Researcher: The target is a ferritin family protein from Burkholderiales.

Target sequence: MFQGFAARRQFRDLSEAEVLALAISSEEDDARIYASYAEQLRGPYPATAKMFDEMAGEEDGHRQLLIDRFKKRFGQVIPLIRREHVAGYYSRRPTWL

Starting nanobody, numbered sequentially along the chain: QVQLQESGGGLVQPGGSLRLSCTASESLSNIVYIGWYRQISGKERELVARIFLKINVTDYSDSVKGRFTITRDNTKNTVYLQMNSLKRGDTAVYYCNALAITPDDLESIWGQGTQVTVSS

Backbone model:
């Protein structure tokens, strides 16, 4: 039988709701990543860690606004779509990890 | 309030090139997607190219794919549309459009437009 997978979605084929849902999940992912960086760096590089804490907070603020806007426009159920499912997306890691 | 400023339009011969710029009045980190639409005389605005900034993925209409390239410069809060191999059918007013995150809402924002004329 068929396998599964993962025909990647094209940006052109995403609905407005799916674009907003992707923005929401991407803000969530980045907030979590920045918080993880801050924790890793807190001992040896506290000023850099503070920068990442602030970035995580900014991402979380954007996430909450996007969730509120999504619910007003589309309703309470946010599609489960993630940036890894979109053609052309690449994840990049900092060189110090 | 986020504002968008376009520049770079003009007159060019078929086969020529132009680069459009769109500068946002605030950081591109506050923008979900940004791109270019065009309005050919007598027609509705149509998508040309856009970039989903948060995930750095682009979309091009079929009519420009391979000829136009959208790029970004975060340090200047600017996106560019490099337009190569221009055709008479590319003649239009080109508009920058962005979906911006503001403190209170999400806003769809348009620039004033820049004329591109391809004429021999």
């Amino acid at each position: 039988m068929f396998q599964g997978f993962a025909a990647r979605r094209q940006f052109r084929d995403l609905s407005e709701a799916e674009v907003l849902a992707l923005a929401i999940s991407s803000e969530e992912d980045d907030a979590r990543i920045y918080a993880s960086y801050a924790e890793q760096l807190r001992g040896p590089y506290p000023a850099t860690a503070k920068m990442f804490d602030e970035m995580a907070g900014e991402e979380d603020g954007h996430r909450q606004l996007l969730i509120d806007r999504f619910k007003k426009r589309f309703g309470q159920v946010i599609p489960l779509i993630r940036r890894e499912h979109v053609a052309g997306y690449y994840s990049r890691r900092p060189t110090w990890l | 309030q986020v504002q968008l400023q376009e520049s770079g339009g003009g007159l060019v011969q078929p086969g020529g090139s132009l680069r459009l710029s769109c500068t946002a009045s605030e950081s591109l980190s506050n923008i979900v997607y940004i791109g270019w639409y065009r309005q050919i005389s007598g027609k509705e605005r149509e998508l040309v190219a856009r970039i989903f900034l948060k995930i750095n993925v682009t979309d091009y209409s079929d009519s420009v794919k391979g000829r136009f390239t959208i790029t970004r410069d975060n340090t200047k809060n600017t996106v560019y549309l490099q337009m190569n191999s221009l055709k008479r059918g590319d003649t239009a007013v080109y508009y920058c459009n962005a979906l911006a995150i503001t403190p209170d809402d999400l806003e769809s924002i348009w620039g004033q437009g820049t004329q591109v004329t391809v004429s021999s």

Modeller: Every structure here, and every gain, loss or tie, is a computational estimate rather than a measurement.

Researcher: The first candidate gives the binder F52Y, T58I, A100S and T102S. How does it fare?

Modeller: It comes out far behind the starting design in the prediction, with no reliable pose. The binder's Phe52 in CDR2 sits against the target's Phe11, Val19, Leu22 and Ala23, a greasy patch that may not welcome a hydroxyl. The other three positions make little or no contact, but share the suspicion.

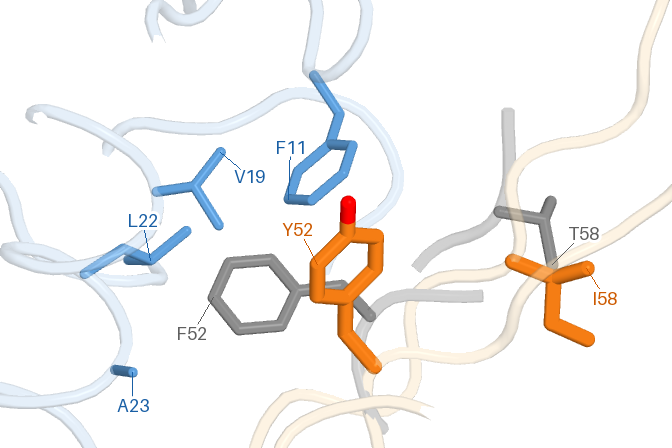
F52Y and T58I near target Phe11, Val19, Leu22 and Ala23, with old side chains gray, new ones orange and target residues blue. Each close-up shows one of several predicted models, with close polar atoms joined by dashes; the discussion ignores those that don't recur across predictions.

Researcher: What about I101Y, L106V and S108D in CDR3?

Modeller: That candidate comes out ahead and becomes the template for further substitutions. Tyr101 keeps isoleucine's contact with target His62, trades Leu65 for Leu66 and adds a hydrogen bond to Glu27. Val106 leaves target Leu20 for Leu65 and Leu66, still touching Arg69 and now making a backbone hydrogen bond to it. Position 108, previously idle, forms a salt bridge with Arg69, and binder Arg50 gains one with target Glu16. These polar pairings plausibly help together.

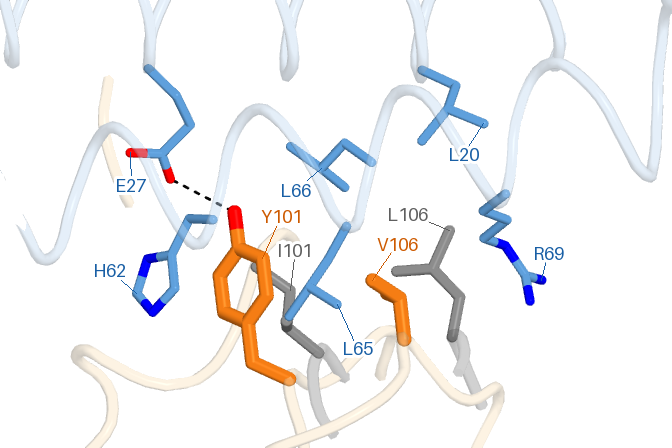
L106V and I101Y beside target Leu20, Glu27, His62, Leu65, Leu66 and Arg69.

Researcher: And I55M with D59W, in CDR2?

Modeller: The prediction puts it far behind the template. Met55 keeps isoleucine's contacts with target Leu22 and Tyr89 but loses Arg83. Trp59 touches target Phe11 and Arg12 as aspartate does, adding a hydrogen bond to Arg12's backbone, while binder Val57 slips off Gly88 and Tyr89. A looser hold on that target loop may be the cost.

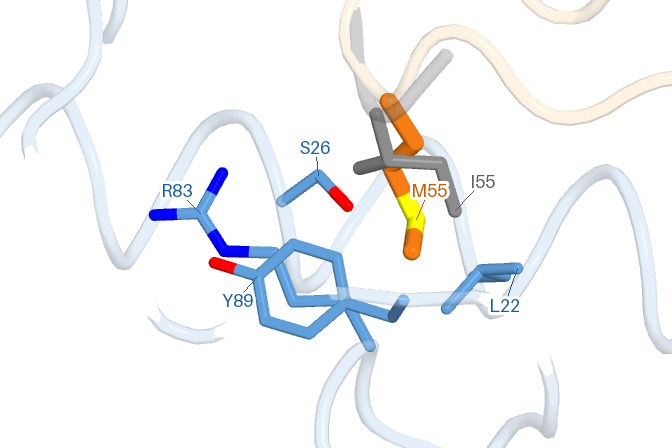
I55M with target Leu22, Ser26, Arg83 and Tyr89.

Researcher: Suppose we combine R50H, I55E, V57W and Y101T.

Modeller: Far behind, without a dependable binding mode. The substitutions remove the side chains that pair with target Glu16 and Glu27, put charge where Ile55 meets Leu22 and Tyr89, and add bulk where Val57 lies against Phe11 and Gly88. Any could be responsible.

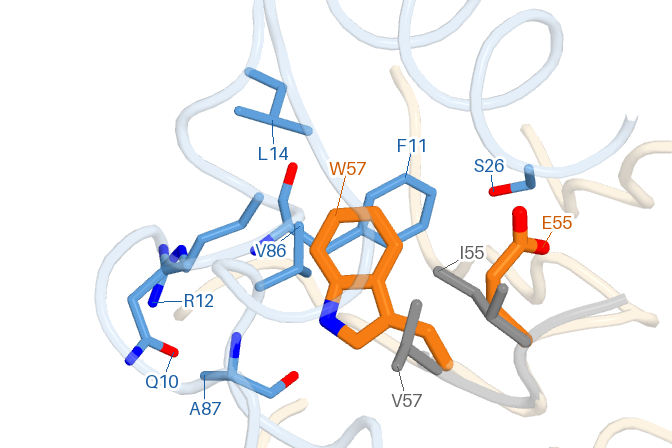
V57W and I55E laid onto the template's pose, near target Phe11, Arg12, Ser26 and Val86.

Researcher: How do I55D, Y101T and P103Y do?

Modeller: They also land far behind, with no settled pose. Aspartate replaces a hydrophobic contact at 55, and threonine probably cannot span target Glu27 and His62 as Tyr101 does. Binder Pro103 only grazes target Leu65, though it may shape CDR3.

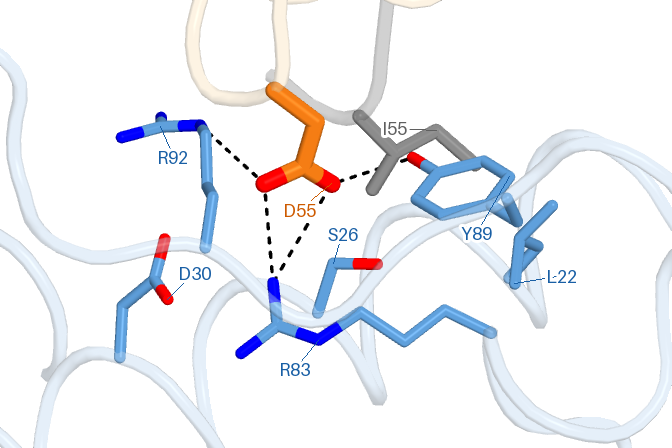
I55D among target Leu22, Asp30, Arg83 and Tyr89.

Researcher: Next, K54G, Y101L and V106I.

Modeller: This falls far behind, and its placement is uncertain. The template's Lys54 in CDR2 forms salt bridges with target Glu27, Asp30 and Glu59, which glycine cannot do. Leu101 also lacks the hydroxyl for Glu27, so that acidic cluster probably goes unpartnered. The effect of enlarging Val106 is inseparable from these losses.

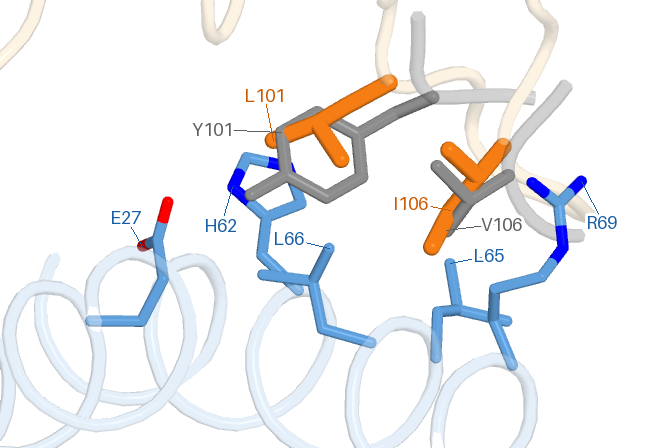
V106I and Y101L by target Glu27, His62, Leu65, Leu66 and Arg69.

Researcher: What follows from F52P, D59G and L99D?

Modeller: The candidate comes out behind. Pro52 keeps target Phe11 but loses Leu22 and Ala23, and Gly59 only skims Phe11 and Arg12. In CDR3, Asp99 turns leucine's contact with target Arg69 into a salt bridge, apparently too little to offset the lost packing.

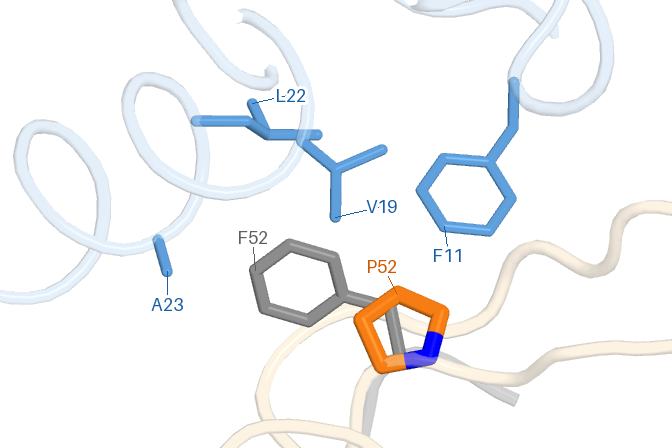
F52P facing target Phe11, Val19, Leu22 and Ala23.

Researcher: And F52M, T58R and L99R?

Modeller: Behind as well. Met52 covers phenylalanine's patch plus target Val19, and position 58 stays peripheral. Arg99 leaves target Arg69 and pairs with Glu16, but sits near the like-charged Arg73. Binder Arg50 loses its own bridge to Glu16, and Tyr101 its bond to Glu27, so the new charge may disrupt more than it adds.

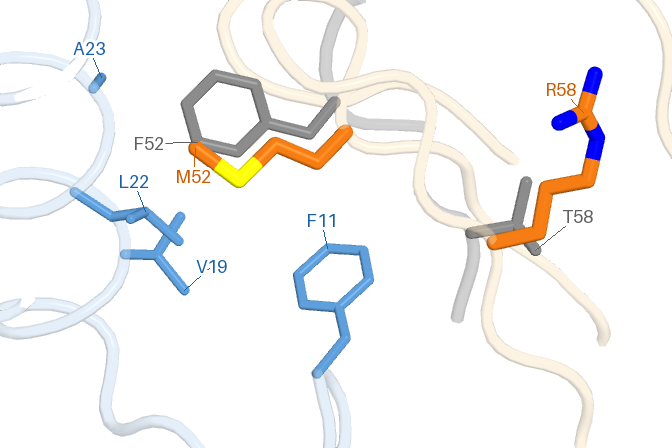
F52M and T58R near target Phe11, Val19, Leu22 and Ala23.

Researcher: What do V32A and Y33F do in CDR1?

Modeller: They come out ahead, giving a new template. Ala32 gives up only marginal contact with target Ala23 and Leu66. Where Tyr33 touches just target Val19, Phe33 reaches Phe11 and Ala23 too. Dropping the hydroxyl probably suits this nonpolar surface, though the smaller neighbour may contribute.

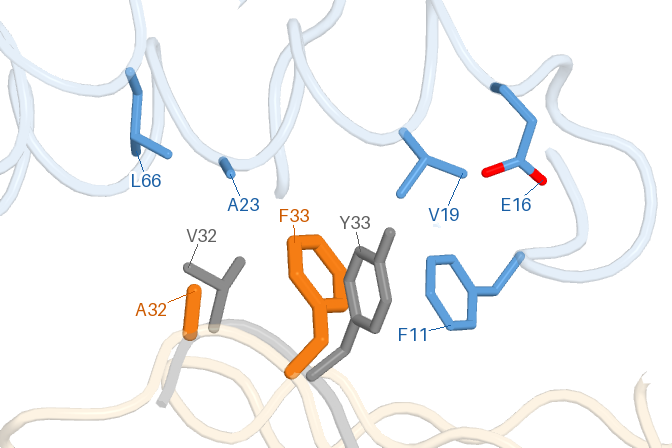
Y33F and V32A with target Phe11, Glu16, Val19, Ala23 and Leu66.

Researcher: Now R50K, F52Y, I55V and V106L.

Modeller: The result is far behind that template. Lys50 keeps the charge but touches target Phe11 instead of bridging to Glu16, and the shorter Val55 loses Leu22. Tyr52 and Leu106 preserve their predecessors' contacts. Even conservative swaps seem costly when reach matters.

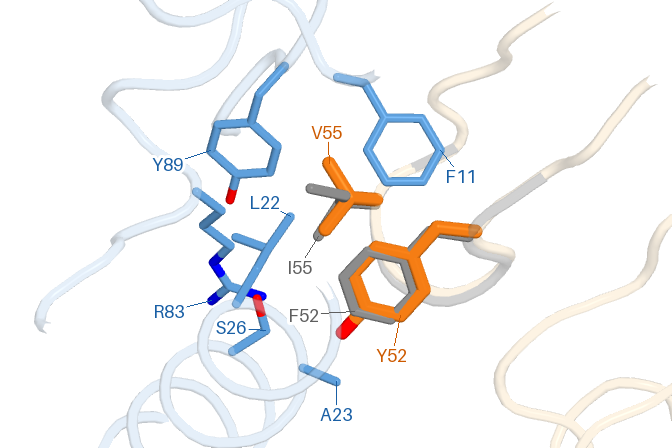
F52Y and I55V against target Phe11, Leu22, Ala23, Ser26, Arg83 and Tyr89.

Researcher: Where do K54F and P103V land?

Modeller: Far behind, with no trustworthy pose. An uncharged ring cannot replace lysine's salt bridges to the target's acidic cluster. That is the likelier cause, although losing the proline could also alter CDR3.

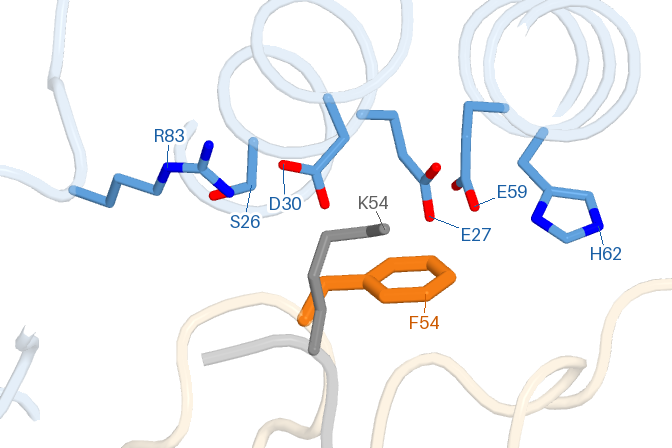
K54F laid onto the template's pose, beside target Glu27, Asp30 and Glu59.

Researcher: How about R50T and Y101F?

Modeller: The pair comes out behind. Thr50 loses the bridge to target Glu16. Phe101 still lies on target His62 and Leu66, and adds Leu65, but cannot hydrogen bond to Glu27. A new bridge from binder Asp59 to target Arg12 apparently fails to compensate.

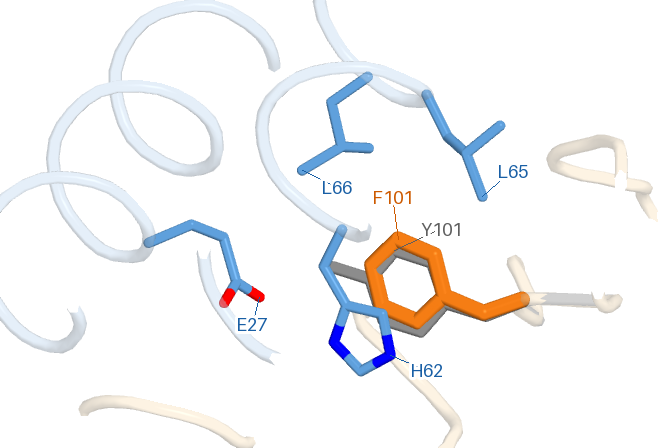
Y101F near target Glu27, His62, Leu65 and Leu66.

Researcher: And I55A, D59S and D108Y?

Modeller: That one finishes behind too. Ala55 retains target Arg83 and Tyr89 but falls short of Leu22, and Tyr108 merely brushes Arg69 where aspartate forms a salt bridge. Ser59 keeps the Phe11 and Arg12 contacts, so the other two look more suspect.

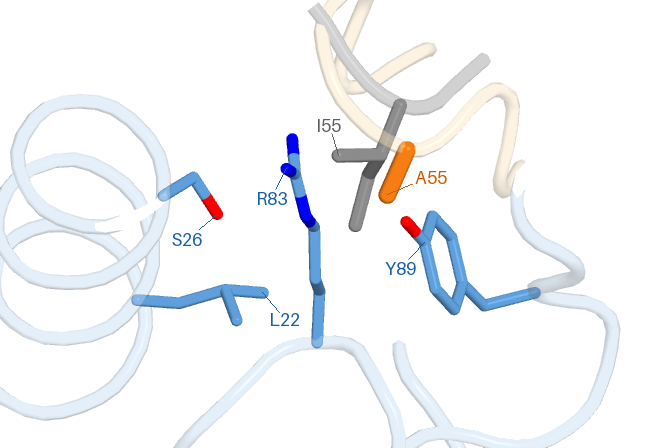
I55A beside target Leu22, Ser26, Arg83 and Tyr89.

Researcher: What happens with F33V, T58S and D104N?

Modeller: The prediction places it far behind. Val33 loses all of phenylalanine's contacts, with target Phe11, Val19 and Ala23. Binder positions 58 and 104 stay at the fringe, which points to the missing ring as the probable cause.

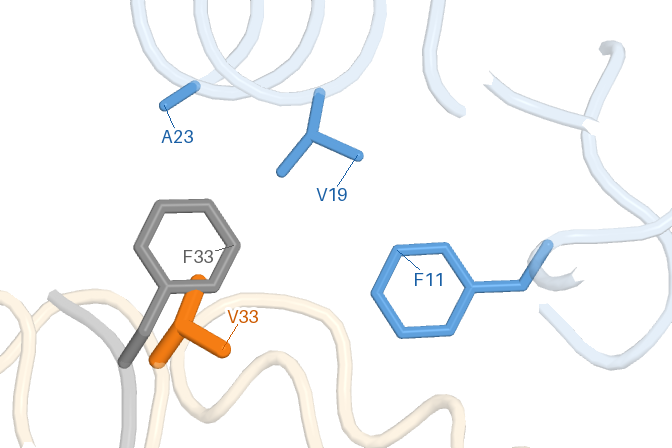
F33V facing target Phe11, Val19 and Ala23.

Researcher: Then F52L, T58A, T102G and D105S?

Modeller: This candidate comes out ahead and becomes the template. Leu52 holds target Leu22 and Ala23 but releases Phe11 and Ser26, while the other three positions remain marginal. Binder Arg50 gains target Val19, Tyr101 gains Leu65, and the framework's Lys65 meets target Arg12 despite their like charges. Other contacts disappear, so the contacts don't clearly explain the gain.

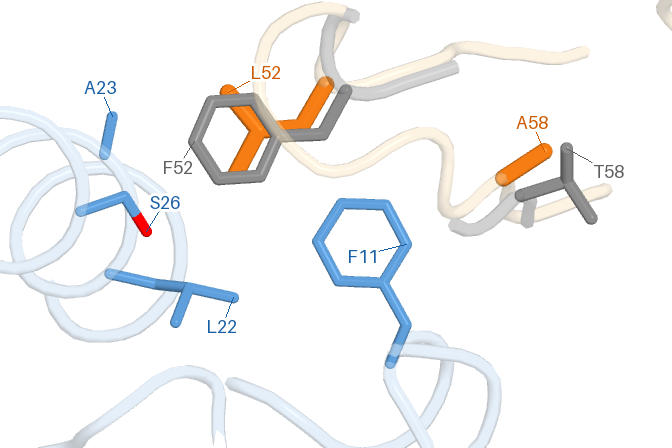
F52L and T58A near target Phe11, Leu22, Ala23 and Ser26.

Researcher: What about L52V, Y101N and V106E?

Modeller: It drops far behind, with no convincing pose. Valine may be too short for target Leu22 and Ala23, asparagine lacks tyrosine's ring and reach, and glutamate puts charge where Val106 touches target Leu65, although Arg69 is nearby.

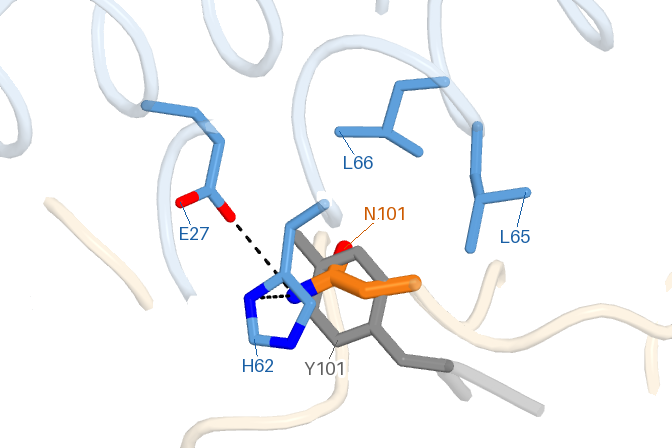
Y101N with target Glu27, His62, Leu65 and Leu66.

Researcher: Which design is best overall?

Modeller: The one carrying V32A, Y33F, F52L, T58A, I101Y, T102G, D105S, L106V and S108D. It comes out far ahead of the start, with a confidently predicted interface.

Its sequence: QVQLQESGGGLVQPGGSLRLSCTASESLSNIAFIGWYRQISGKERELVARILLKINVADYSDSVKGRFTITRDNTKNTVYLQMNSLKRGDTAVYYCNALAYGPDSVEDIWGQGTQVTVSS

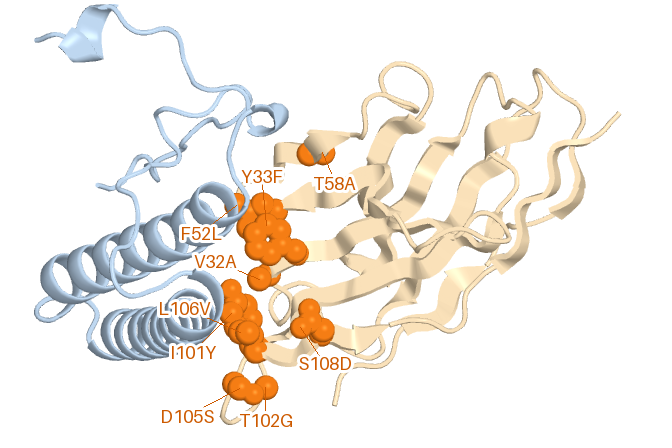
The final complex, with the target pale blue, the binder pale orange and side chains differing from the start as orange spheres.

Researcher: So what does this target want from a binder?

Modeller: The predictions favor a hydrophobic core with well-placed charges around it, though every candidate changes several positions, so individual roles are inferred. For packing, they favor binder Phe33 and Leu52 over the target's Val19, Leu22 and Ala23, Ile55 spanning Leu22, Arg83 and Tyr89, and Val57 against Phe11 and Gly88. For charge, they favor binder Lys54 at target Glu27, Asp30 and Glu59, Arg50 at Glu16, and Asp108 at Arg69. Binder Tyr101 supplies both a ring for the target's His62, Leu65 and Leu66 and a hydroxyl for Glu27, with a compact Val106 alongside.

They disfavor removing those charges or that hydroxyl, shrinking binder position 33, shortening or acidifying 55, and adding positive charge near the target's Arg73.